Recognition of ThiS by a designed minibinder

The target is ThiS from Pseudonocardiaceae, a small sulfur carrier protein of thiamine biosynthesis.

Target sequence: MTGKTLRVNGNDRDFAVRSTLAEVLGELGAAQRGVAVALDGEVVGRSRWAEIVPADGSRLDVLTAVQGG

Starting binder, 78 residues: SALARAERLWRLVVEAKARSKGLPVPASLRTRARRRGGYVEVEPVYSESEESRDFWNAFYADEDDDYALPPNFRQVLQ

The predicted pose of the binder on its target:
Amino acid sequence: MTGKTLRVNGNDRDFAVRSTLAEVLGELGAAQRGVAVALDGEVVGRSRWAEIVPADGSRLDVLTAVQGG
Amino acid sequence: SALARAERLWRLVVEAKARSKGLPVPASLRTRARRRGGYVEVEPVYSESEESRDFWNAFYADEDDDYALPPNFRQVLQ
């Protein structure tokens, strides 16, 4: 079964071809509150994460909340 | 650069949330980015203007939406 590669914050990572954005973020440990996601330059709201299946070669940018400072 | 890219991503997120709330983003909106170990931190530069204050108050009025994010973000560097 052929997987797919996403470029996550500049690093290539492999996933199952049918993985949704929600599943991808869960594997990255980034499914908690305080996370913003842009897929191929477009911000995707949390309510849409389960319905989107990122294509092979897609770019994923993940921003997380900062504590302290 | 990594700093500039992180500020651009921060702005895209803020604009997406503001758009979902029907909230115009001030032209004067500014950020500051800096490296912190393995990531870049981005934060807004707050101004004393009424426009800036009103924007941020409205922006953070809700807690339960698609974009429940604080103003400060980091992006893990590669």

The site follows the target's last strand, from D61 through L63, T64, A65 and V66 toward the tail. Beside it lie N9, a nonpolar patch at A36 and V43, and a polar rim that includes R33, G45, R46 and S47. The binder covers this surface with its first helix, its third strand and the loop preceding that strand. All structures and binding outcomes described here are computed, and none is measured. Each variant is compared with the baseline, the best design up to that point.

The first variant is P24E+Q75L. Binder P24 lies in a loop without lasting target contact, while Q75, in the third strand, hydrogen bonds to target N9 and D61 and rests against L63. The variant is a better predicted binder, and both mutations enter the baseline. L75 lies against target L63 and A65, and the pose shifts: binder R5 gains a salt bridge to D61, and the backbone of binder N72 pairs with G68 instead of V66. Leucine probably suits this nonpolar face of the strand, although its effect is not separated from that of P24E.

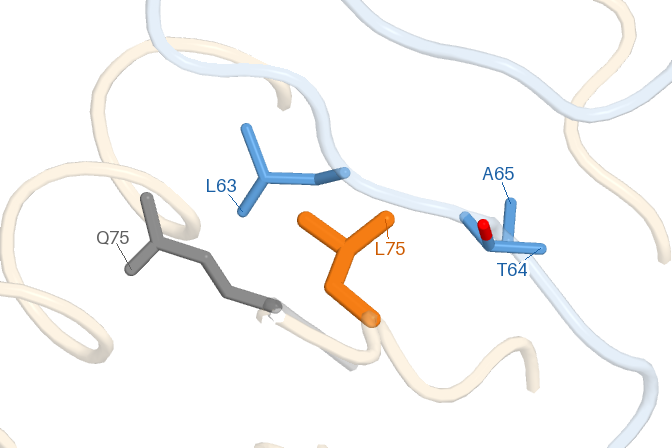
Q75L near target L63, T64 and A65, with the old binder laid onto the new pose, the old side chain gray, the new one orange and target residues blue. These views use one predicted model apiece and draw its polar contacts as dashes; some don't hold up in repeat predictions, and the text doesn't count them.

In P70N+Q78H, the binder's loop proline starts against target Q67, and its terminal glutamine grazes N9. The pair scores below the baseline. N70 holds no steady contact, H78 only brushes the target, and binder D66 loses its packing against S47. These losses may outweigh a new contact between binder A68 and target G34.

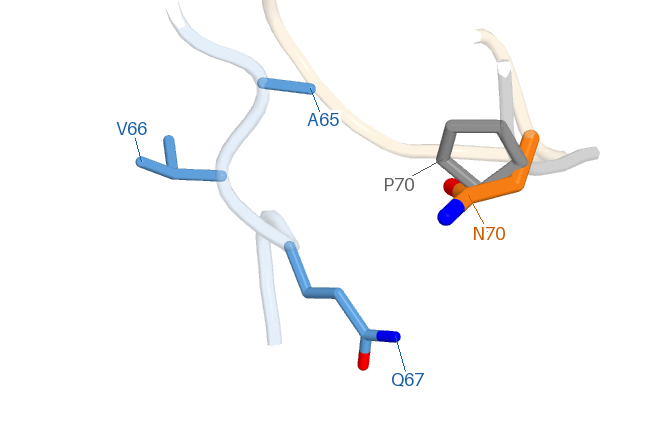
P70N with target A65, V66 and Q67.

L12F+D66W alters a first-helix leucine that skims target G41 and V43, and a loop aspartate that sits against G45, pairs its backbone with R46 and hydrogen bonds to S47. The calculation strongly disfavors the variant and finds no reliable pose. Tryptophan plausibly cannot replace a small hydrogen bond acceptor here, though L12F may contribute.

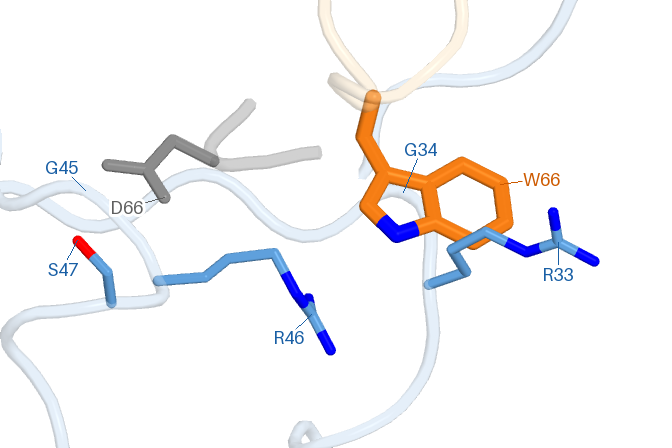
D66W laid onto the earlier design's pose, with target R33, G34, G45, R46 and S47.

R74W replaces a third-strand arginine that lies along target V66 and G68 and pairs its backbone with V66. The mutation is expected to hurt. W74 makes only glancing contact, binder P70 leaves Q67, and the backbone bond from binder N72 to G68 disappears. The bulky ring seems to disturb the pairing along the target's tail.

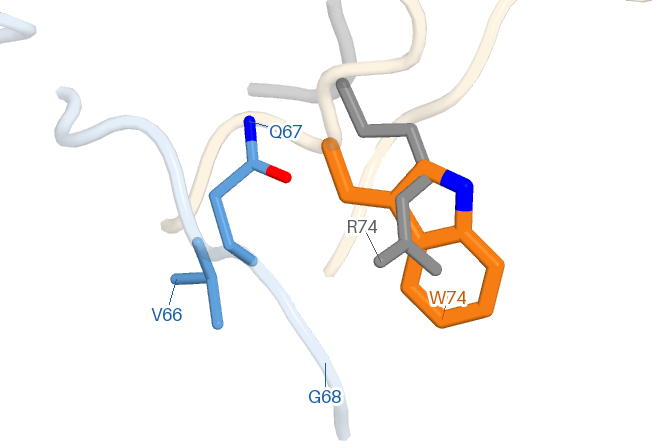
R74W with target V66, Q67 and G68.

L75T+Q78N changes the binder leucine on target L63 and A65, together with the terminal residue near N9. The result is a poorer predicted binder. T75 keeps L63 but loses A65, and the backbone of binder R74 slips from V66 back to T64, its partner in the starting design. This suggests that a larger nonpolar side chain at 75 helps hold the shifted strand register.

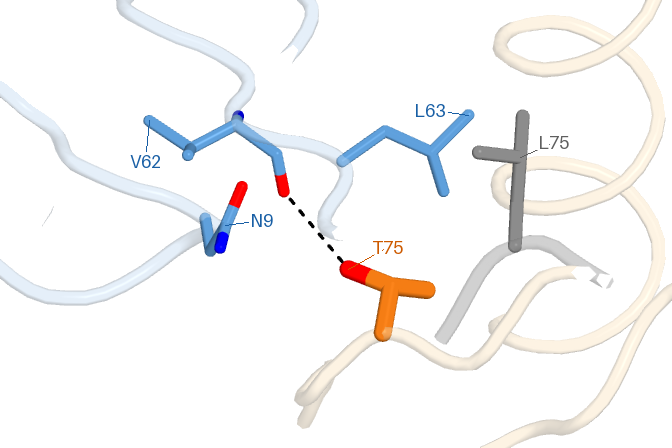
L75T with target N9, V62 and L63, the old binder laid onto the new pose.

V42I enlarges a residue in the binder's second strand that has no persistent target contact. It scores below the baseline. Isoleucine makes no such contact either, so the interface offers no explanation.

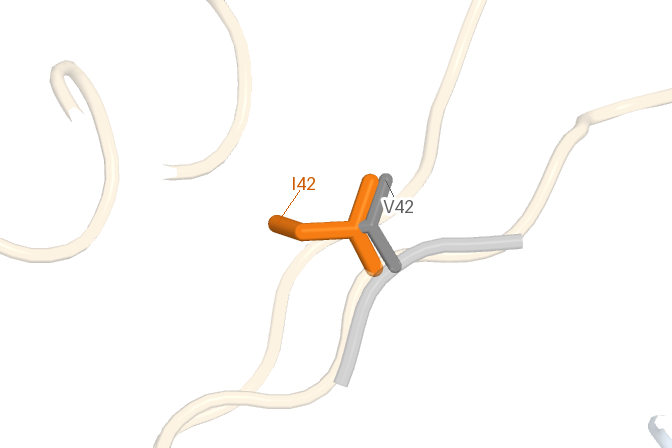
V42I, with no target residue close enough to draw.

L9R+A68T involves a first-helix leucine resting on target D61 and L63, and a loop alanine just within reach of R33 and G34. The pair is predicted to destabilize the complex greatly, and no dependable pose emerges. Although arginine could in principle pair with D61, its charge may be poorly accommodated beside L63. The threonine could also be responsible.

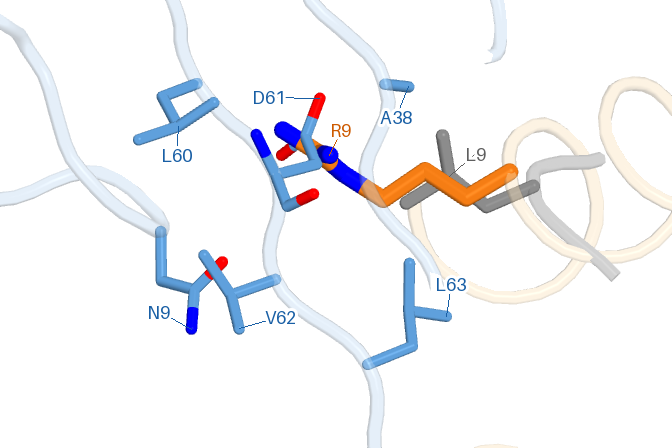
L9R laid onto the earlier design's pose, with target N9, A38, D61 and L63 among the residues drawn.

D66W+L69M changes the binder aspartate held at target G45, R46 and S47, plus a loop leucine that brushes A65. This variant scores far below the baseline and cannot be placed with confidence. Suspicion falls on D66W, which it shares with an earlier variant, but neither pair isolates it.

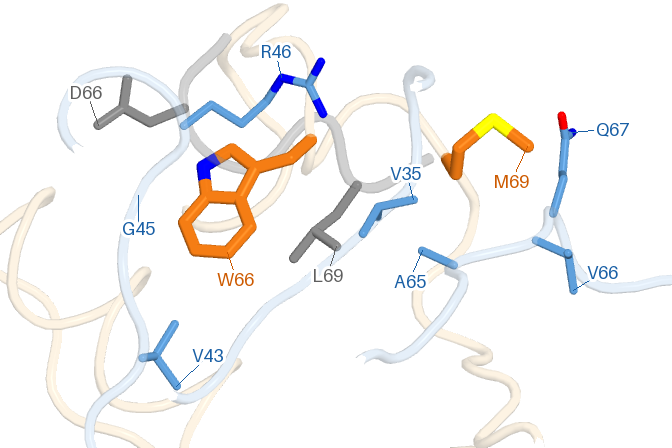
D66W+L69M laid onto the earlier design's pose, with target V35, V43, G45, R46 and A65 to Q67.

D66R changes that same aspartate alone, reversing the charge beside target R46 and S47. It is a far poorer predicted binder, again without a credible pose. Position 66 therefore matters in its own right. A short carboxylate can accept hydrogen bonds from S47 at the start of a target helix, whereas arginine probably forfeits them and brings positive charge close to R46.

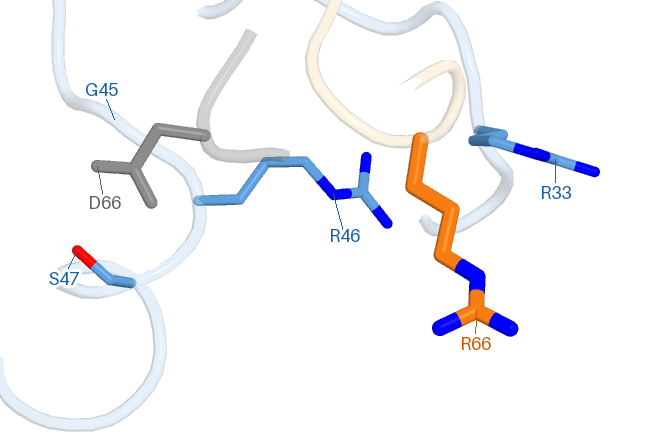
D66R laid onto the earlier design's pose, with target R33, G45, R46 and S47.

A68I+L77K replaces the binder alanine near target R33 and G34 and a third-strand leucine that leans on N9. The pair is expected to hurt severely, and its pose is uncertain. Branching at 68 may crowd the target loop, as it might in A68T, or lysine may spoil the packing at 77.

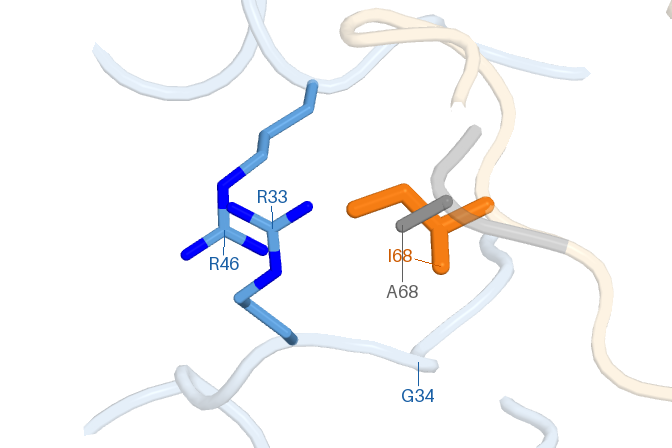
A68I with target R33, G34 and R46.

V76I modifies a third-strand residue whose backbone hydrogen bonds to target T64. It scores about level with the baseline and is not kept. I76 preserves the bond and adds contact with V66, while binder L77 loses N9. Backbone pairing apparently tolerates either of these strand-forming side chains.

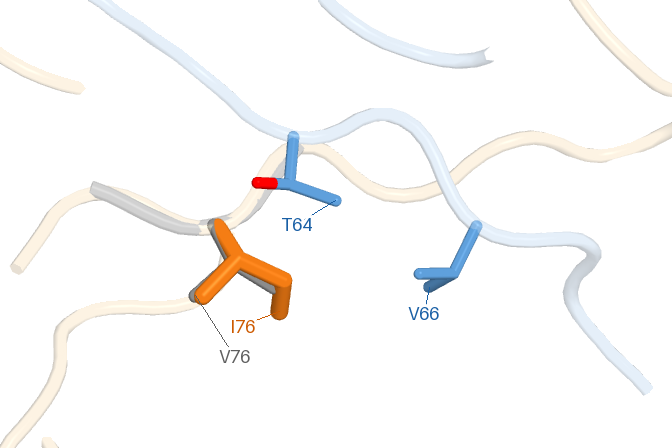
V76I with target T64 and V66.

K21R+L77A combines a first-helix position lacking steady target contact with the binder leucine against N9. The calculation disfavors it. R21 remains unengaged, and A77 only grazes target L63. Lost packing at 77 is the likelier cause, consistent with the L77K variant, though both carry another mutation.

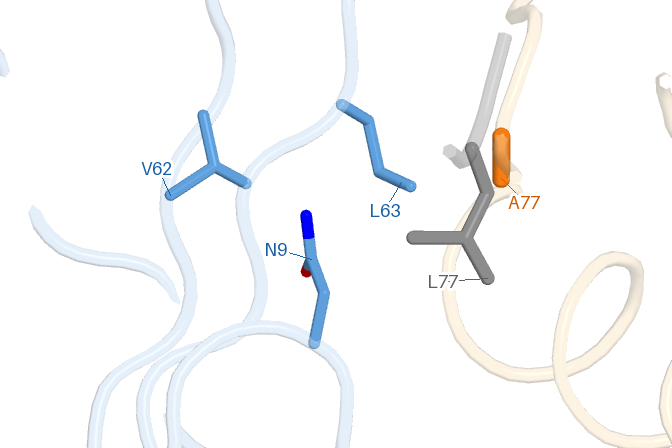
L77A with target N9, V62 and L63.

S28N+E63P alters binder loop residues that have no regular partner on the target. Predicted binding is essentially unchanged, and the baseline stands. P63 skims target R33, binder D66 and N72 gain contacts with R46 and G68 respectively, and binder L77 loses N9. Added contacts need not bring a net benefit.

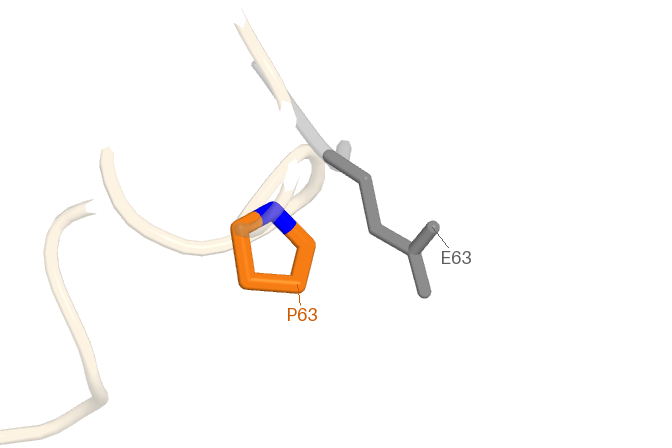
E63P, with no target residue close enough to draw.

T31S removes a methyl group in the binder's first strand, at a position without sustained target contact. The mutation is favored by the calculation and joins the baseline. Serine does not engage the target either, and the contacts leave the gain unexplained.

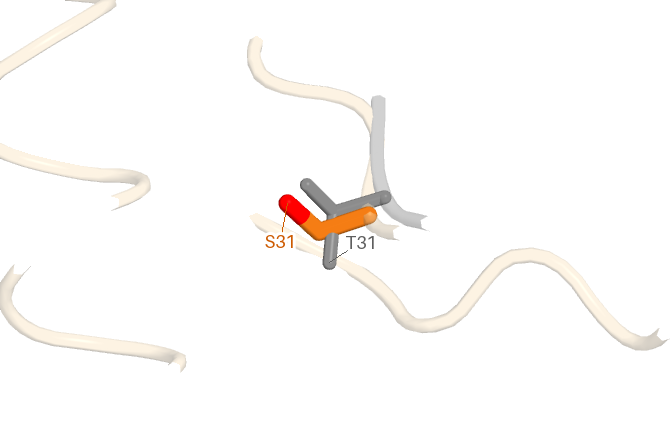
T31S, with no target residue close enough to draw.

A68D+P70M changes the loop alanine, which now brushes target G34 and A65, and the proline against Q67. The pair is predicted to stabilize the complex and is carried forward. D68 forms a salt bridge with target R33 and a hydrogen bond to the G34 backbone, while M70 stretches across A65, V66 and Q67. The backbone of binder D65 also gains a bond to R46, although binder L9 loses L63. Charge pairing and flexible nonpolar packing are both plausible contributors, and their shares are unknown.

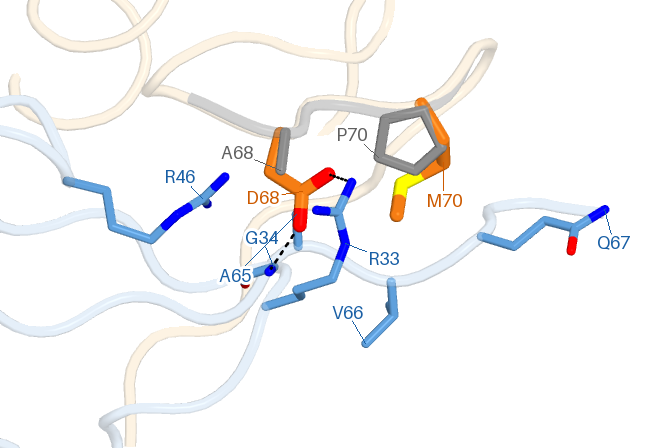
A68D+P70M with target R33, G34, R46, A65, V66 and Q67.

A58S+M70Y changes a second-helix alanine with no steady target contact and the methionine spanning target A65 to Q67. It scores below the baseline. Neither new residue holds a contact, and the bond from binder D65 to R46 is lost. A rigid ring, like the short polar asparagine tried earlier, may follow this strand less well than methionine.

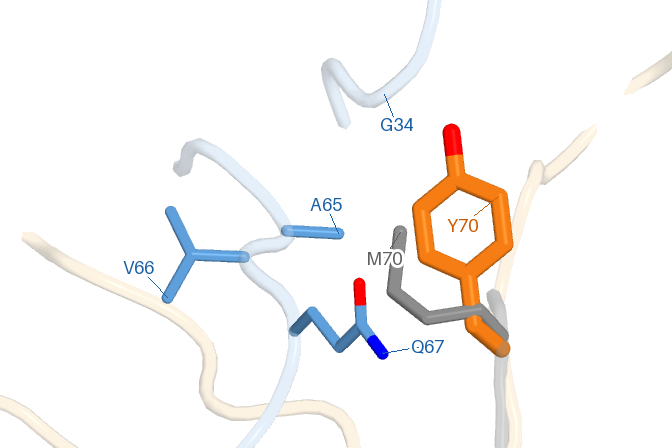
M70Y with target G34, A65, V66 and Q67.

The best design overall carries P24E+T31S+A68D+P70M+Q75L. It is a far better predicted binder than the starting design, and its interface is modelled with moderate confidence.

Final sequence: SALARAERLWRLVVEAKARSKGLEVPASLRSRARRRGGYVEVEPVYSESEESRDFWNAFYADEDDDYDLMPNFRLVLQ

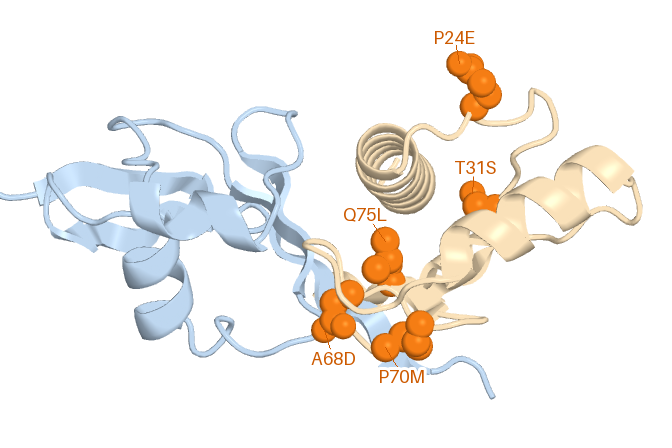
The whole final complex, with the target pale blue, the binder pale orange and side chains that differ from the start as orange spheres.

The predictions favor a binder that pairs its backbone with the target's last strand and tail, through binder N72, R74 and V76 opposite G68, V66 and T64. Nonpolar side chains cover that strand: methionine at binder 70 and leucines at 75 and 77, each supported only by paired mutations. Valine and isoleucine serve about equally at 76. From the first helix, R5 and L9 meet target D61, while V13 and A16 cover A36 and V43.

At the polar rim, the predictions favor short acidic side chains. The clearest case is binder D66, beside target R46 and S47, joined by D68 opposite R33. The calculation argues against arginine at binder 66, tryptophan at 74 and, for no evident interface reason, isoleucine at 42. Less directly, it disfavors tryptophan at 66, positive charge at 9 or 77, branching at 68, asparagine or tyrosine at 70, and smaller side chains at 75 and 77.